# Fitting a helical minibinder to the surface of CpdA

A surface that mixes oily and charged groups sets a binder two tasks: to shield the nonpolar parts from water, and to replace the hydrogen bonds that polar groups lose on burial. The site considered here, on the cyclic AMP phosphodiesterase CpdA of Escherichia coli O157:H7, posed both. Its helices and loops presented aromatic rings among amides, acids and bases. The binder had 64 residues, forming two helices and a tail that was initially acidic.

Target sequence: MESLLTLPLAGEARVRILQITDTHLFAQKHEALLGVNTWESYQAVLEAIRPHQHEFDLIVATGDLAQDQSSAAYQHFAEGIASFRAPCVWLPGNHDFQPAMYSALQDAGISPAKRVFIGEQWQILLLDSQVFGVPHGELSEFQLEWLERKLADAPERHTLLLLHHHPLPAGCSWLDQHSLRNAGELDTVLAKFPHVKYLLCGHIHQELDLDWNGRRLLATPSTCVQFKPHCSNFTLDTIAPGWRTLELHADGTLTTEVHRLADTRFQPDTASEGY

Starting binder: SDKDEAKKKLEALMKELKILQKAAKKLKKKGDNGKDLKKLEKRLKELKKKIYEVFYKIYLDDDD

Predicted complex (target, then binder):
């Protein structure tokens, strides 16, 4: 059982991370979500990254990798990143089926680790906010206790937390009903540990960069469909699929950039009312 | 061991899930959206919940 992944700190005193999220892949590569072929959009994103594919030390996959919960969809995710040399760690989103996700990704050589040590200076903790059978998130009592223990036993490490569900309102009431419902309990734990300054999530299919009680909260676009900001009802955006890169610096600072495809091939069916 | 036995149970349940999913796909391809497909989808949902509970005890309830 591998619960910990250890990475050396590179000679450049920084760690370069690729975040890929909300790929919503299907068993059949021709299937579409809301009018977008999710395999083709995922491949287009990977092609855009290809000139830089060996520049990353870690890939983080922040959930909703499969739309149909099939083992084949997870195999397709793994197929897509197979040419990258960096290890990949993952966490589940509300669309994922964890038994298939664990098995398929493990068979492809992708680590099930939920803690990453980077040199002496950093750690990354991957939380499970999935509530089986519902779209909203919650950190279980076990997850909160685990988190507290891991933060307490490495107080010297700058910490980046990954989870699927957004802990702050995105500003879309339809979407915010499916947020992390016990974000207050998470905040209570984090208040004890000032070395946790960064959180990174998926789920909302939007770019966010917000303050949360002195912590920086980041969210990243989906590789397939995007949700229009500031809408009370389900509304698709026409903005291109995207991804995020991050650099973790030895001094504990984080720099980051959201990238988008340069083309307009992946336009959703805007008459859709849900996914 | 008890953990090994649970893993074998999980494997058997996952094989059952694959069979039922294939059956549901066949019914959808025929355009069947009646009682048979609805009943099979209910069985799939119940089976997925059972699989998740067994998986959770083996892999997610483990601290480390």
């Amino acid at each position: 059982m591998e619960s910990l992944l250890t990475l050396p700190l590179a000679g450049e005193a920084r760690v370069r991370i690729l975040q890929i999220t909300d790929t919503h892949l299907f068993a059949q590569k021709h299937e579409a979500l809301l009018g977008v072929n999710t395999w083709e959009s995922y491949q287009a994103v990977l092609e855009a990254i290809r000139p830089h594919q060996h520049e990353f030390d870690l890939i983080v996959a922040t959930g909703d990798l499969a739309q149909d919960q099939s083992s084949a969809a997870y195999q397709h995710f793994a197929e897509g990143i197979a040419s990258f040399r960096a290890p990949c760690v993952w966490l589940p989103g509300n669309h994922d089926f964890q038994p298939a996700m664990y098995s398929a990704l493990q068979d492809a050589g992708i680590s099930p680790a939920k803690r990453v040590f980077i040199g002496e200076q950093w750690q990354i903790l991957l939380l499970d906010s999935q509530v089986f059978g519902v779209p909203h998130g919650e950190l279980s009592e076990f997850q909160l206790e685990w988190l507290e223990r891991k933060l307490a036993d490495a107080p010297e490490r700058h910490t980046l937390l990954l989870l699927h569900h957004h802990p702050l309102p995105a500003g879309c009431s339809w979407l915010d009903q499916h947020s992390l419902r016990n974000a207050g309990e998470l905040d209570t734990v984090l208040a004890k540990f000032p070395h946790v300054k960064y959180l990174l999530c998926g789920h909302i299919h939007q770019e966010l960069d917000l303050d949360w009680n002195g912590r920086r909260l980041l969210a990243t676009p989906s590789t397939c469909v995007q949700f229009k900001p500031h809408c009370s009802n389900f509304t698709l955006d026409t903005i291109a699929p995207g991804w995020r890169t991050l650099e973790l610096h030895a001094d504990g600072t984080l720099t980051t950039e959201v990238h988008r495809l340069a083309d307009t091939r992946f336009q959703p069916d805007t008459a859709s009312e849900g996914y | 061991s008890d953990k090994d036995e649970a893993k074998k149970k999980l494997e058997a349940l996952m094989k059952e899930l694959k069979i039922l999913q294939k059956a549901a796909k066949k019914l959808k391809k025929k355009g069947d959206n009646g009682k048979d497909l609805k009943k099979l989808e209910k069985r799939l949902k119940e089976l997925k919940k059972k699989i998740y509970e067994v998986f959770y005890k083996i892999y997610l309830d483990d601290d480390d």

All structures and binding effects described here were predicted by computation, not observed in experiments. Each round changed the template, meaning the best design so far, and was judged against it.

## Round 1

L17Y and F55L altered one residue in each binder helix. Leu17, in the first, had rested on the target's Phe97, while Phe55, in the second, had covered its Gln98, Pro99 and Tyr102. The modelled interface deteriorated severely, and no reliable binding arrangement emerged. Added bulk at one position, a lost ring at the other, or both may have spoiled the nonpolar fit.

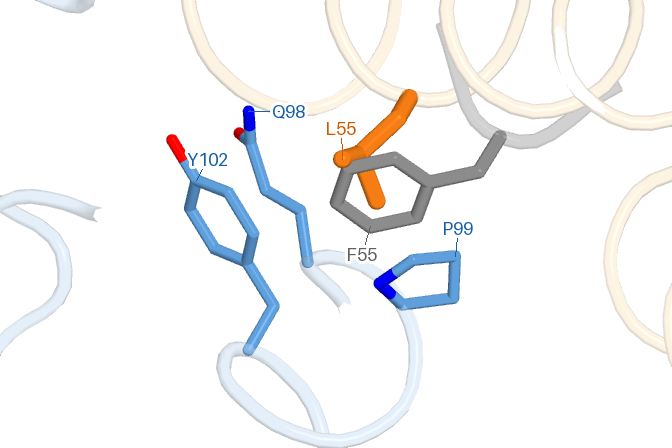
F55L beside the target's Gln98, Pro99 and Tyr102, with the old side chain gray, the new one orange and target residues blue. These views use one predicted model apiece and draw its polar contacts as dashes; the text follows the consensus of the predictions, so the two can differ.

## Round 2

D61G and D63Q removed negative charge from the binder's tail. Asp61 had lacked a steady partner, whereas Asp63 had formed salt bridges with the target's Arg149 and Lys150. Expected affinity was essentially unchanged, and the template stayed. Gly61 grazed the target's Phe142, and Gln63 brushed its Met1, Phe142 and Trp146. The lost bridges may have been worth little, as is common for exposed ion pairs.

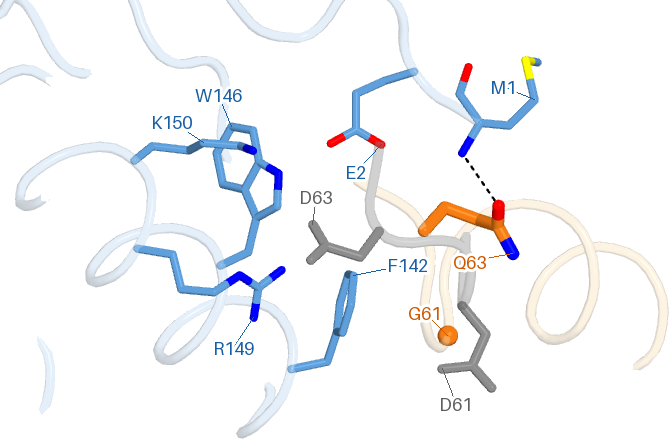
D63Q and D61G with the target's Met1, Phe142, Trp146, Arg149 and Lys150.

## Round 3

M14Y, L17Q and L60F came together. In the first helix, Met14 had lain against the target's Pro99 and Leu17 against its Phe97; Leu60, late in the second, had skimmed its Phe142. The combination was expected to reduce affinity sharply and could not be placed with confidence. Polar groups on a formerly oily helix face were a plausible cause, though Phe60 could have contributed.

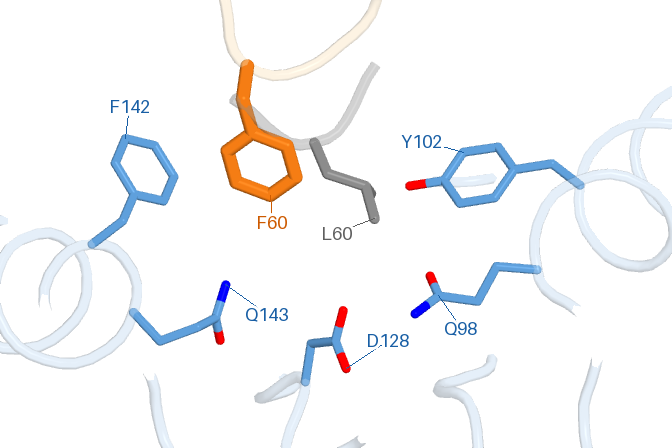
L60F, overlaid on the template's pose, near the target's Gln98, Asp128 and Phe142.

## Round 4

The changes were M14H, K25L and K48Y. Met14 had contacted the target's Pro99, and Lys25, further along the first helix, had no regular partner. Lys48, in the second, had hydrogen-bonded to the target's Gln69 while lying against its Phe97. A steep deterioration of the modelled interface followed, leaving the binder's position uncertain. Rigid rings may have fitted poorly where flexible chains had been.

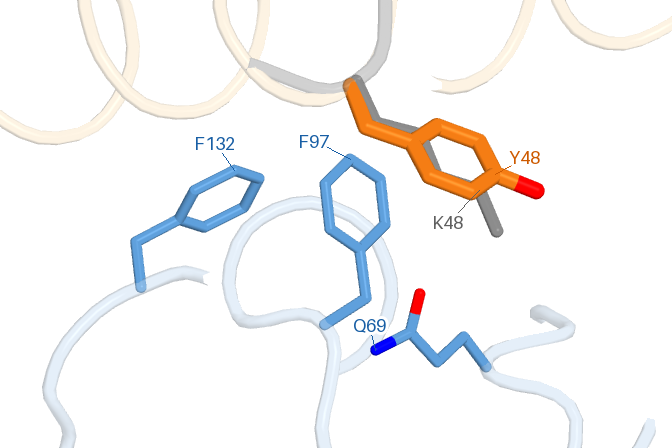
K48Y, overlaid on the template's pose, among the target's Gln69, Phe97 and Phe132.

## Round 5

M14L and K48F replaced the methionine on the target's Pro99 and the lysine touching its Gln69 and Phe97. This pair was expected to reduce affinity greatly. Both new side chains settled on Phe97, giving up the Pro99 contact and the Gln69 hydrogen bond, and the binder's distant Asp63 lost its salt bridges. The binder may have shifted, which suggested that hydrophobicity alone did not ensure a fit.

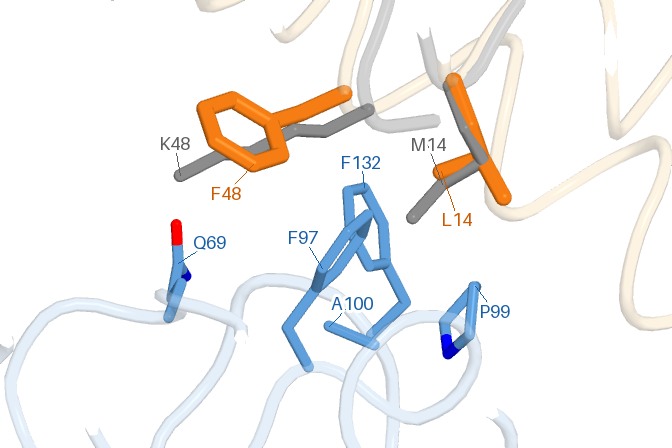
K48F and M14L around the target's Gln69, Phe97 and Pro99.

## Round 6

K48R and L60K placed basic groups where Lys48 had met the target's Gln69 and Phe97, and where Leu60 had grazed its Phe142. The modelled interface deteriorated, plainly but not severely. Arg48 kept Phe97 but lost the hydrogen bond. Lys60 gained a hydrogen bond to the target's Tyr102 and a salt bridge to its Asp128. These gains perhaps failed to repay the lost bond and the cost of stripping water from charged groups.

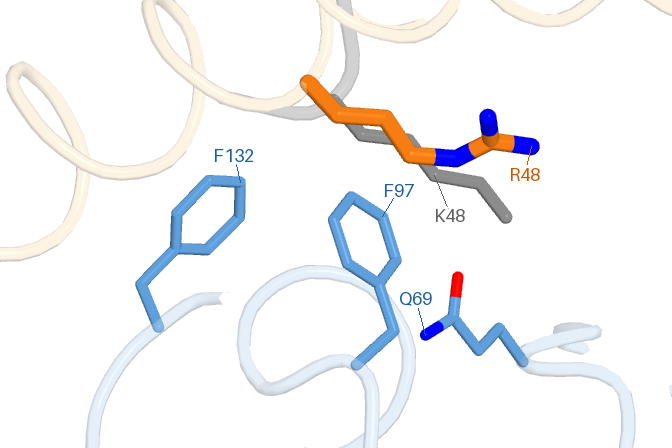
K48R next to the target's Gln69, Phe97 and Phe132.

## Round 7

This round combined I51R, F55W and D63S. In the second helix, Ile51 had sat on the target's Phe97 and Pro99, and Phe55 on its Gln98, Pro99 and Tyr102; the tail's Asp63 had paired with its Arg149 and Lys150. Expected affinity fell drastically, with no trustworthy model of the complex. A charge on a nonpolar patch and an oversized ring were both likely liabilities.

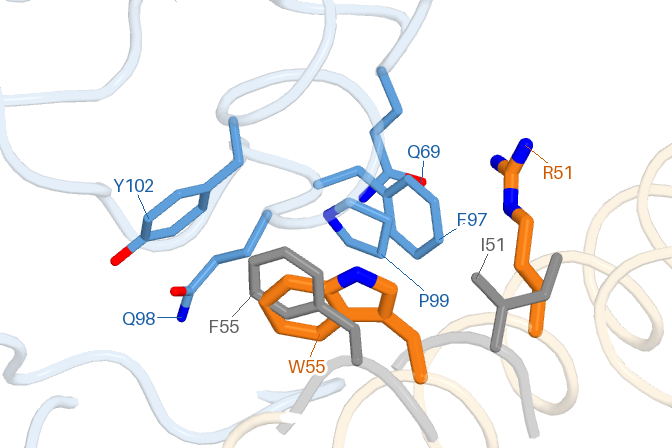
F55W and I51R facing the target's Phe97, Gln98, Pro99 and Tyr102.

## Round 8

K48L and L60R exchanged the lysine touching the target's Gln69 and Phe97, and the leucine at the edge of its Phe142. The modelled interface held about level, so the template stood. Leu48 lay against the target's Phe97 and Phe132, and Arg60 against Phe142. Extra packing may have offset the missing Gln69 hydrogen bond.

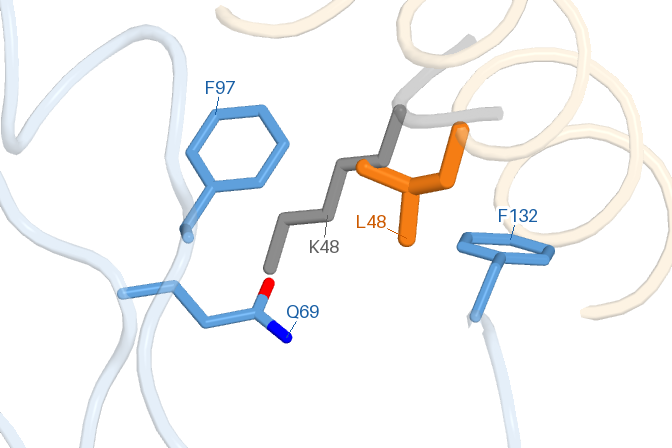
K48L with the target's Gln69, Phe97 and Phe132.

## Round 9

D61N and D62S neutralized neighboring aspartates in the tail. Asp61 had made no lasting contact, and Asp62 had leaned on the target's Met1. Together they were expected to enhance affinity, and the variant became the template. Asn61 and Ser62 only brushed the target's Phe142, too little to explain the gain. Lower charge was probably not the whole reason, since round 2 had removed as much without benefit.

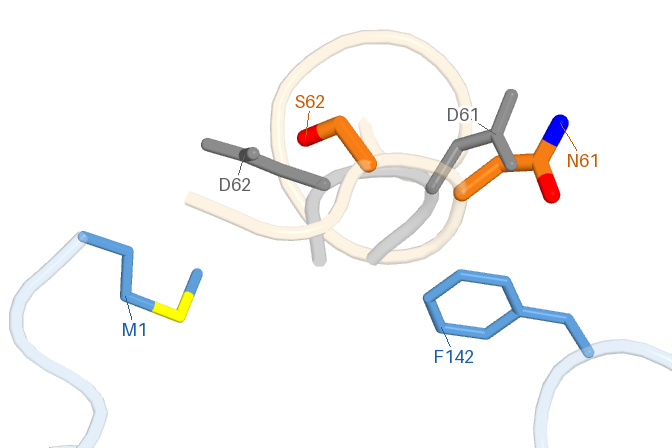
D62S and D61N near the target's Met1 and Phe142.

## Round 10

L60R was paired with D64A. In the new template, Leu60 had lightly touched the target's Gln98, Asp128 and Phe142, and the terminal Asp64 had hydrogen-bonded to its Met1 backbone. No appreciable shift in affinity was expected, and neither change was kept. Arg60 again lay on Phe142, while Ala64 had no steady partner. The binder's Asp63 lost its bridge to the target's Arg149, but its Lys48 and Tyr52 gained contacts. Gains and losses apparently balanced.

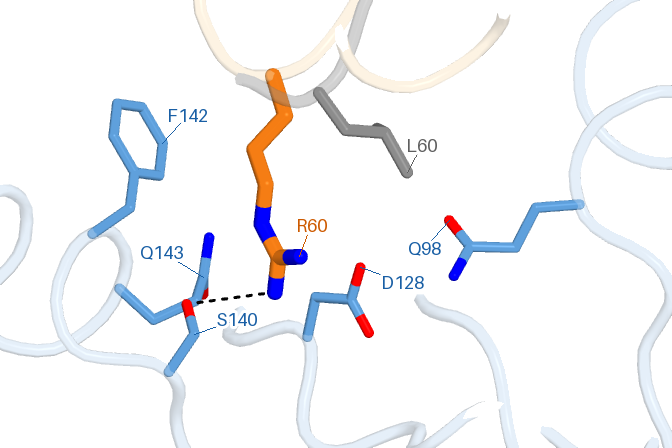
L60R beside the target's Gln98, Asp128 and Phe142.

## Round 11

K48L returned alongside N61S. Lys48 had engaged the target's Gln69 and Phe97, and Asn61 had grazed its Phe142. The modelled interface deteriorated heavily. Leu48 contacted the target's Phe97 and Phe132 as in round 8, Ser61 had no stable contact, and the binder's Tyr52 gained hydrogen bonds to the target's backbone. The contacts did not explain so large a loss; Asn61 may have mattered, or Leu48 may have depended on its context.

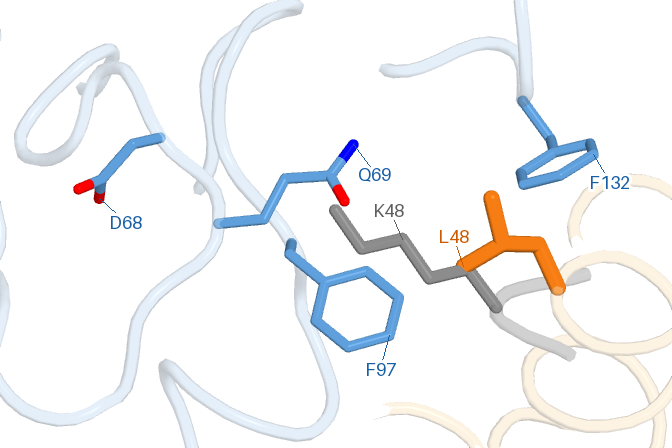
K48L amid the target's Asp68, Gln69, Phe97 and Phe132.

## Round 12

F55M and Y56H altered adjacent rings in the second helix. Phe55 had covered the target's Gln98, Pro99 and Tyr102, whereas Tyr56 had only just reached its Ser140. The pair was expected to reduce affinity substantially, and the binder found no dependable position. Losing Phe55 seemed the likelier cause, since flexible methionine cannot reproduce a flat aromatic face.

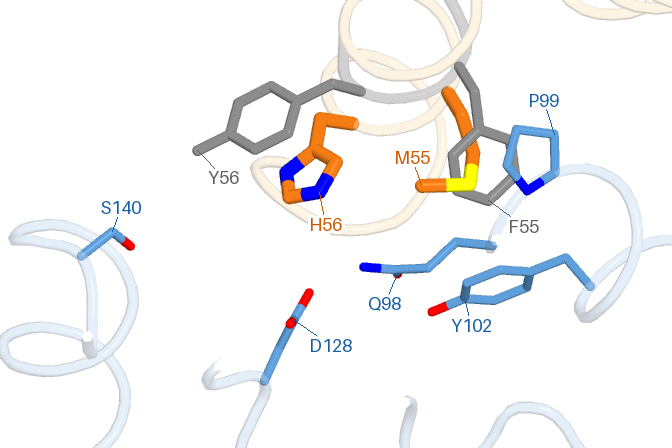
F55M and Y56H opposite the target's Gln98, Pro99, Tyr102 and Ser140.

## Round 13

K25E reversed the charge of a lysine that had brushed the target's Gln28. Y52S removed a second-helix ring that had rested on the target's Gln98 and Phe132. The modelled interface deteriorated markedly. Glu25 made no steady contact, and Ser52 retained only Phe132. Serine probably covered too little surface, although the charge reversal could also have been costly.

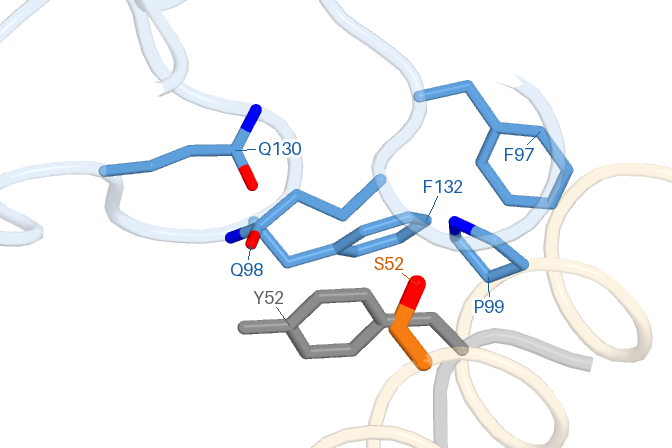
Y52S with the target's Phe97, Gln98 and Phe132.

## Round 14

L17K, Y59W and L60F were made together. Leu17 had contacted the target's Phe97; late in the second helix, Tyr59 had lain on its Met1 and Tyr102, and Leu60 had skimmed its Gln98, Asp128 and Phe142. A large reduction in affinity was expected. Lys17 still met Phe97, Trp59 reached the target's Tyr102 and Pro112, and Phe60 moved onto Met1 and Tyr102. Charge beside Phe97, or repositioning by the larger rings, may have outweighed this new packing.

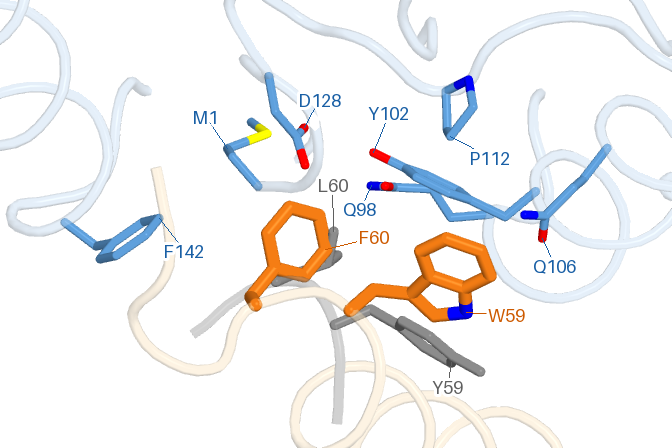
Y59W and L60F near the target's Met1, Tyr102, Pro112 and Phe142.

## Round 15

I51A, Y56R and L60V all lay in the second helix. Ile51 had pressed on the target's Phe97 and Pro99, Tyr56 had grazed its Ser140, and Leu60 had loosely touched its Gln98, Asp128 and Phe142. The modelled interface improved, and all three changes entered the template.

Arg56 formed a salt bridge with Asp128, Val60 packed against that same aspartate, and Ala51 only skimmed its predecessor's partners. Elsewhere, the binder's Leu10 reached the target's Pro99, Lys48 gained its Phe132, and Tyr52 hydrogen-bonded to its Gln130 backbone. Smaller side chains may have let the helices settle while arginine supplied a complementary charge, but no single change could be credited.

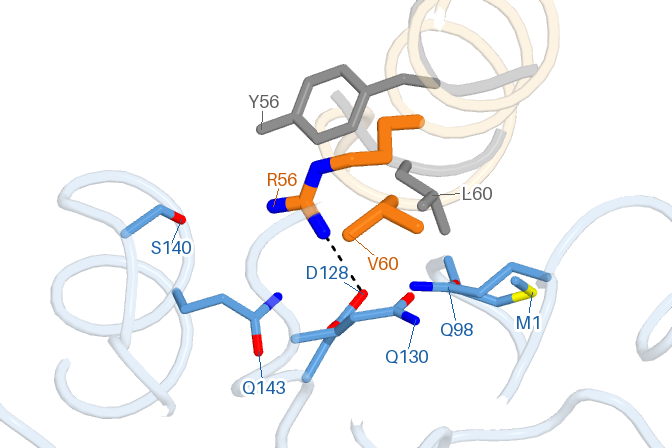
L60V and Y56R around the target's Gln98, Asp128 and Ser140.

## Round 16

K3E, M14F and V60Y were applied to this template. Lys3, early in the first helix, had no regular partner; Met14 had spanned the target's Phe97, Pro99 and Ala100; and Val60 had abutted its Asp128. The changes were expected to reduce affinity strongly. Glu3 remained unpaired and Phe14 lost Phe97, although Tyr60 hydrogen-bonded to the target's Gln98 and Asp128 and lay on its Phe142. The contacts gained by Leu10, Lys48 and Tyr52 in round 15 vanished, suggesting that the added bulk had unseated the helices.

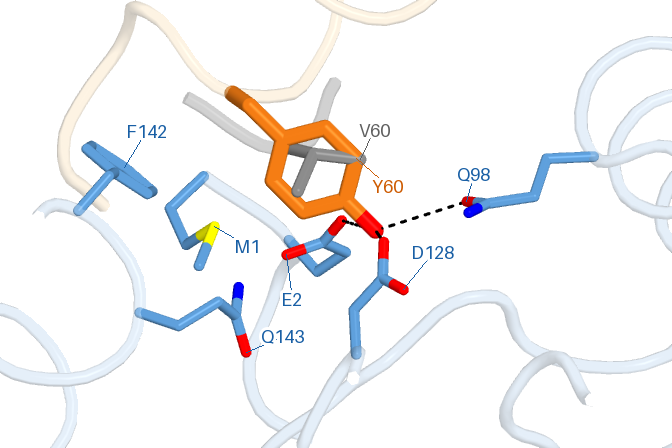
V60Y beside the target's Gln98, Asp128 and Phe142.

## What the predictions favored

The best design was that of round 15, carrying I51A, Y56R, L60V, D61N and D62S. Its interface was modelled with confidence, and it was expected to bind more tightly than the starting design.

Final binder: SDKDEAKKKLEALMKELKILQKAAKKLKKKGDNGKDLKKLEKRLKELKKKAYEVFRKIYVNSDD

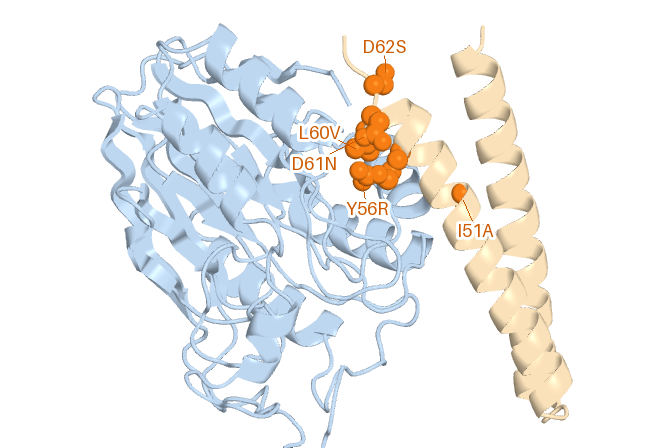
The final complex, with the target pale blue, the binder pale orange and the side chains that differ from the start as orange spheres.

The predictions favored a closely fitted nonpolar center: the binder's Leu10, Met14 and Leu17 over the target's Phe97 and Pro99, Phe55 over its Gln98, Pro99 and Tyr102, and Tyr52 against its Phe132. Every variant that replaced Met14, Leu17, Tyr52 or Phe55 fared much worse, though always with other changes present. Lysine suited binder position 48, offering a hydrocarbon stem to the target's Phe97 and Phe132 and an amine to its Gln69.

Around this center, the preferred design had small side chains at binder positions 51 and 60, arginine at 56 facing the target's Asp128, tyrosine at 59 on its Tyr102, and neutral polar residues at 61 and 62. The tail's salt bridges appeared less important. The models argued against charge at binder positions 17 and 51, rings at 14, 48 and 60, and new peripheral contacts bought at the expense of the central fit.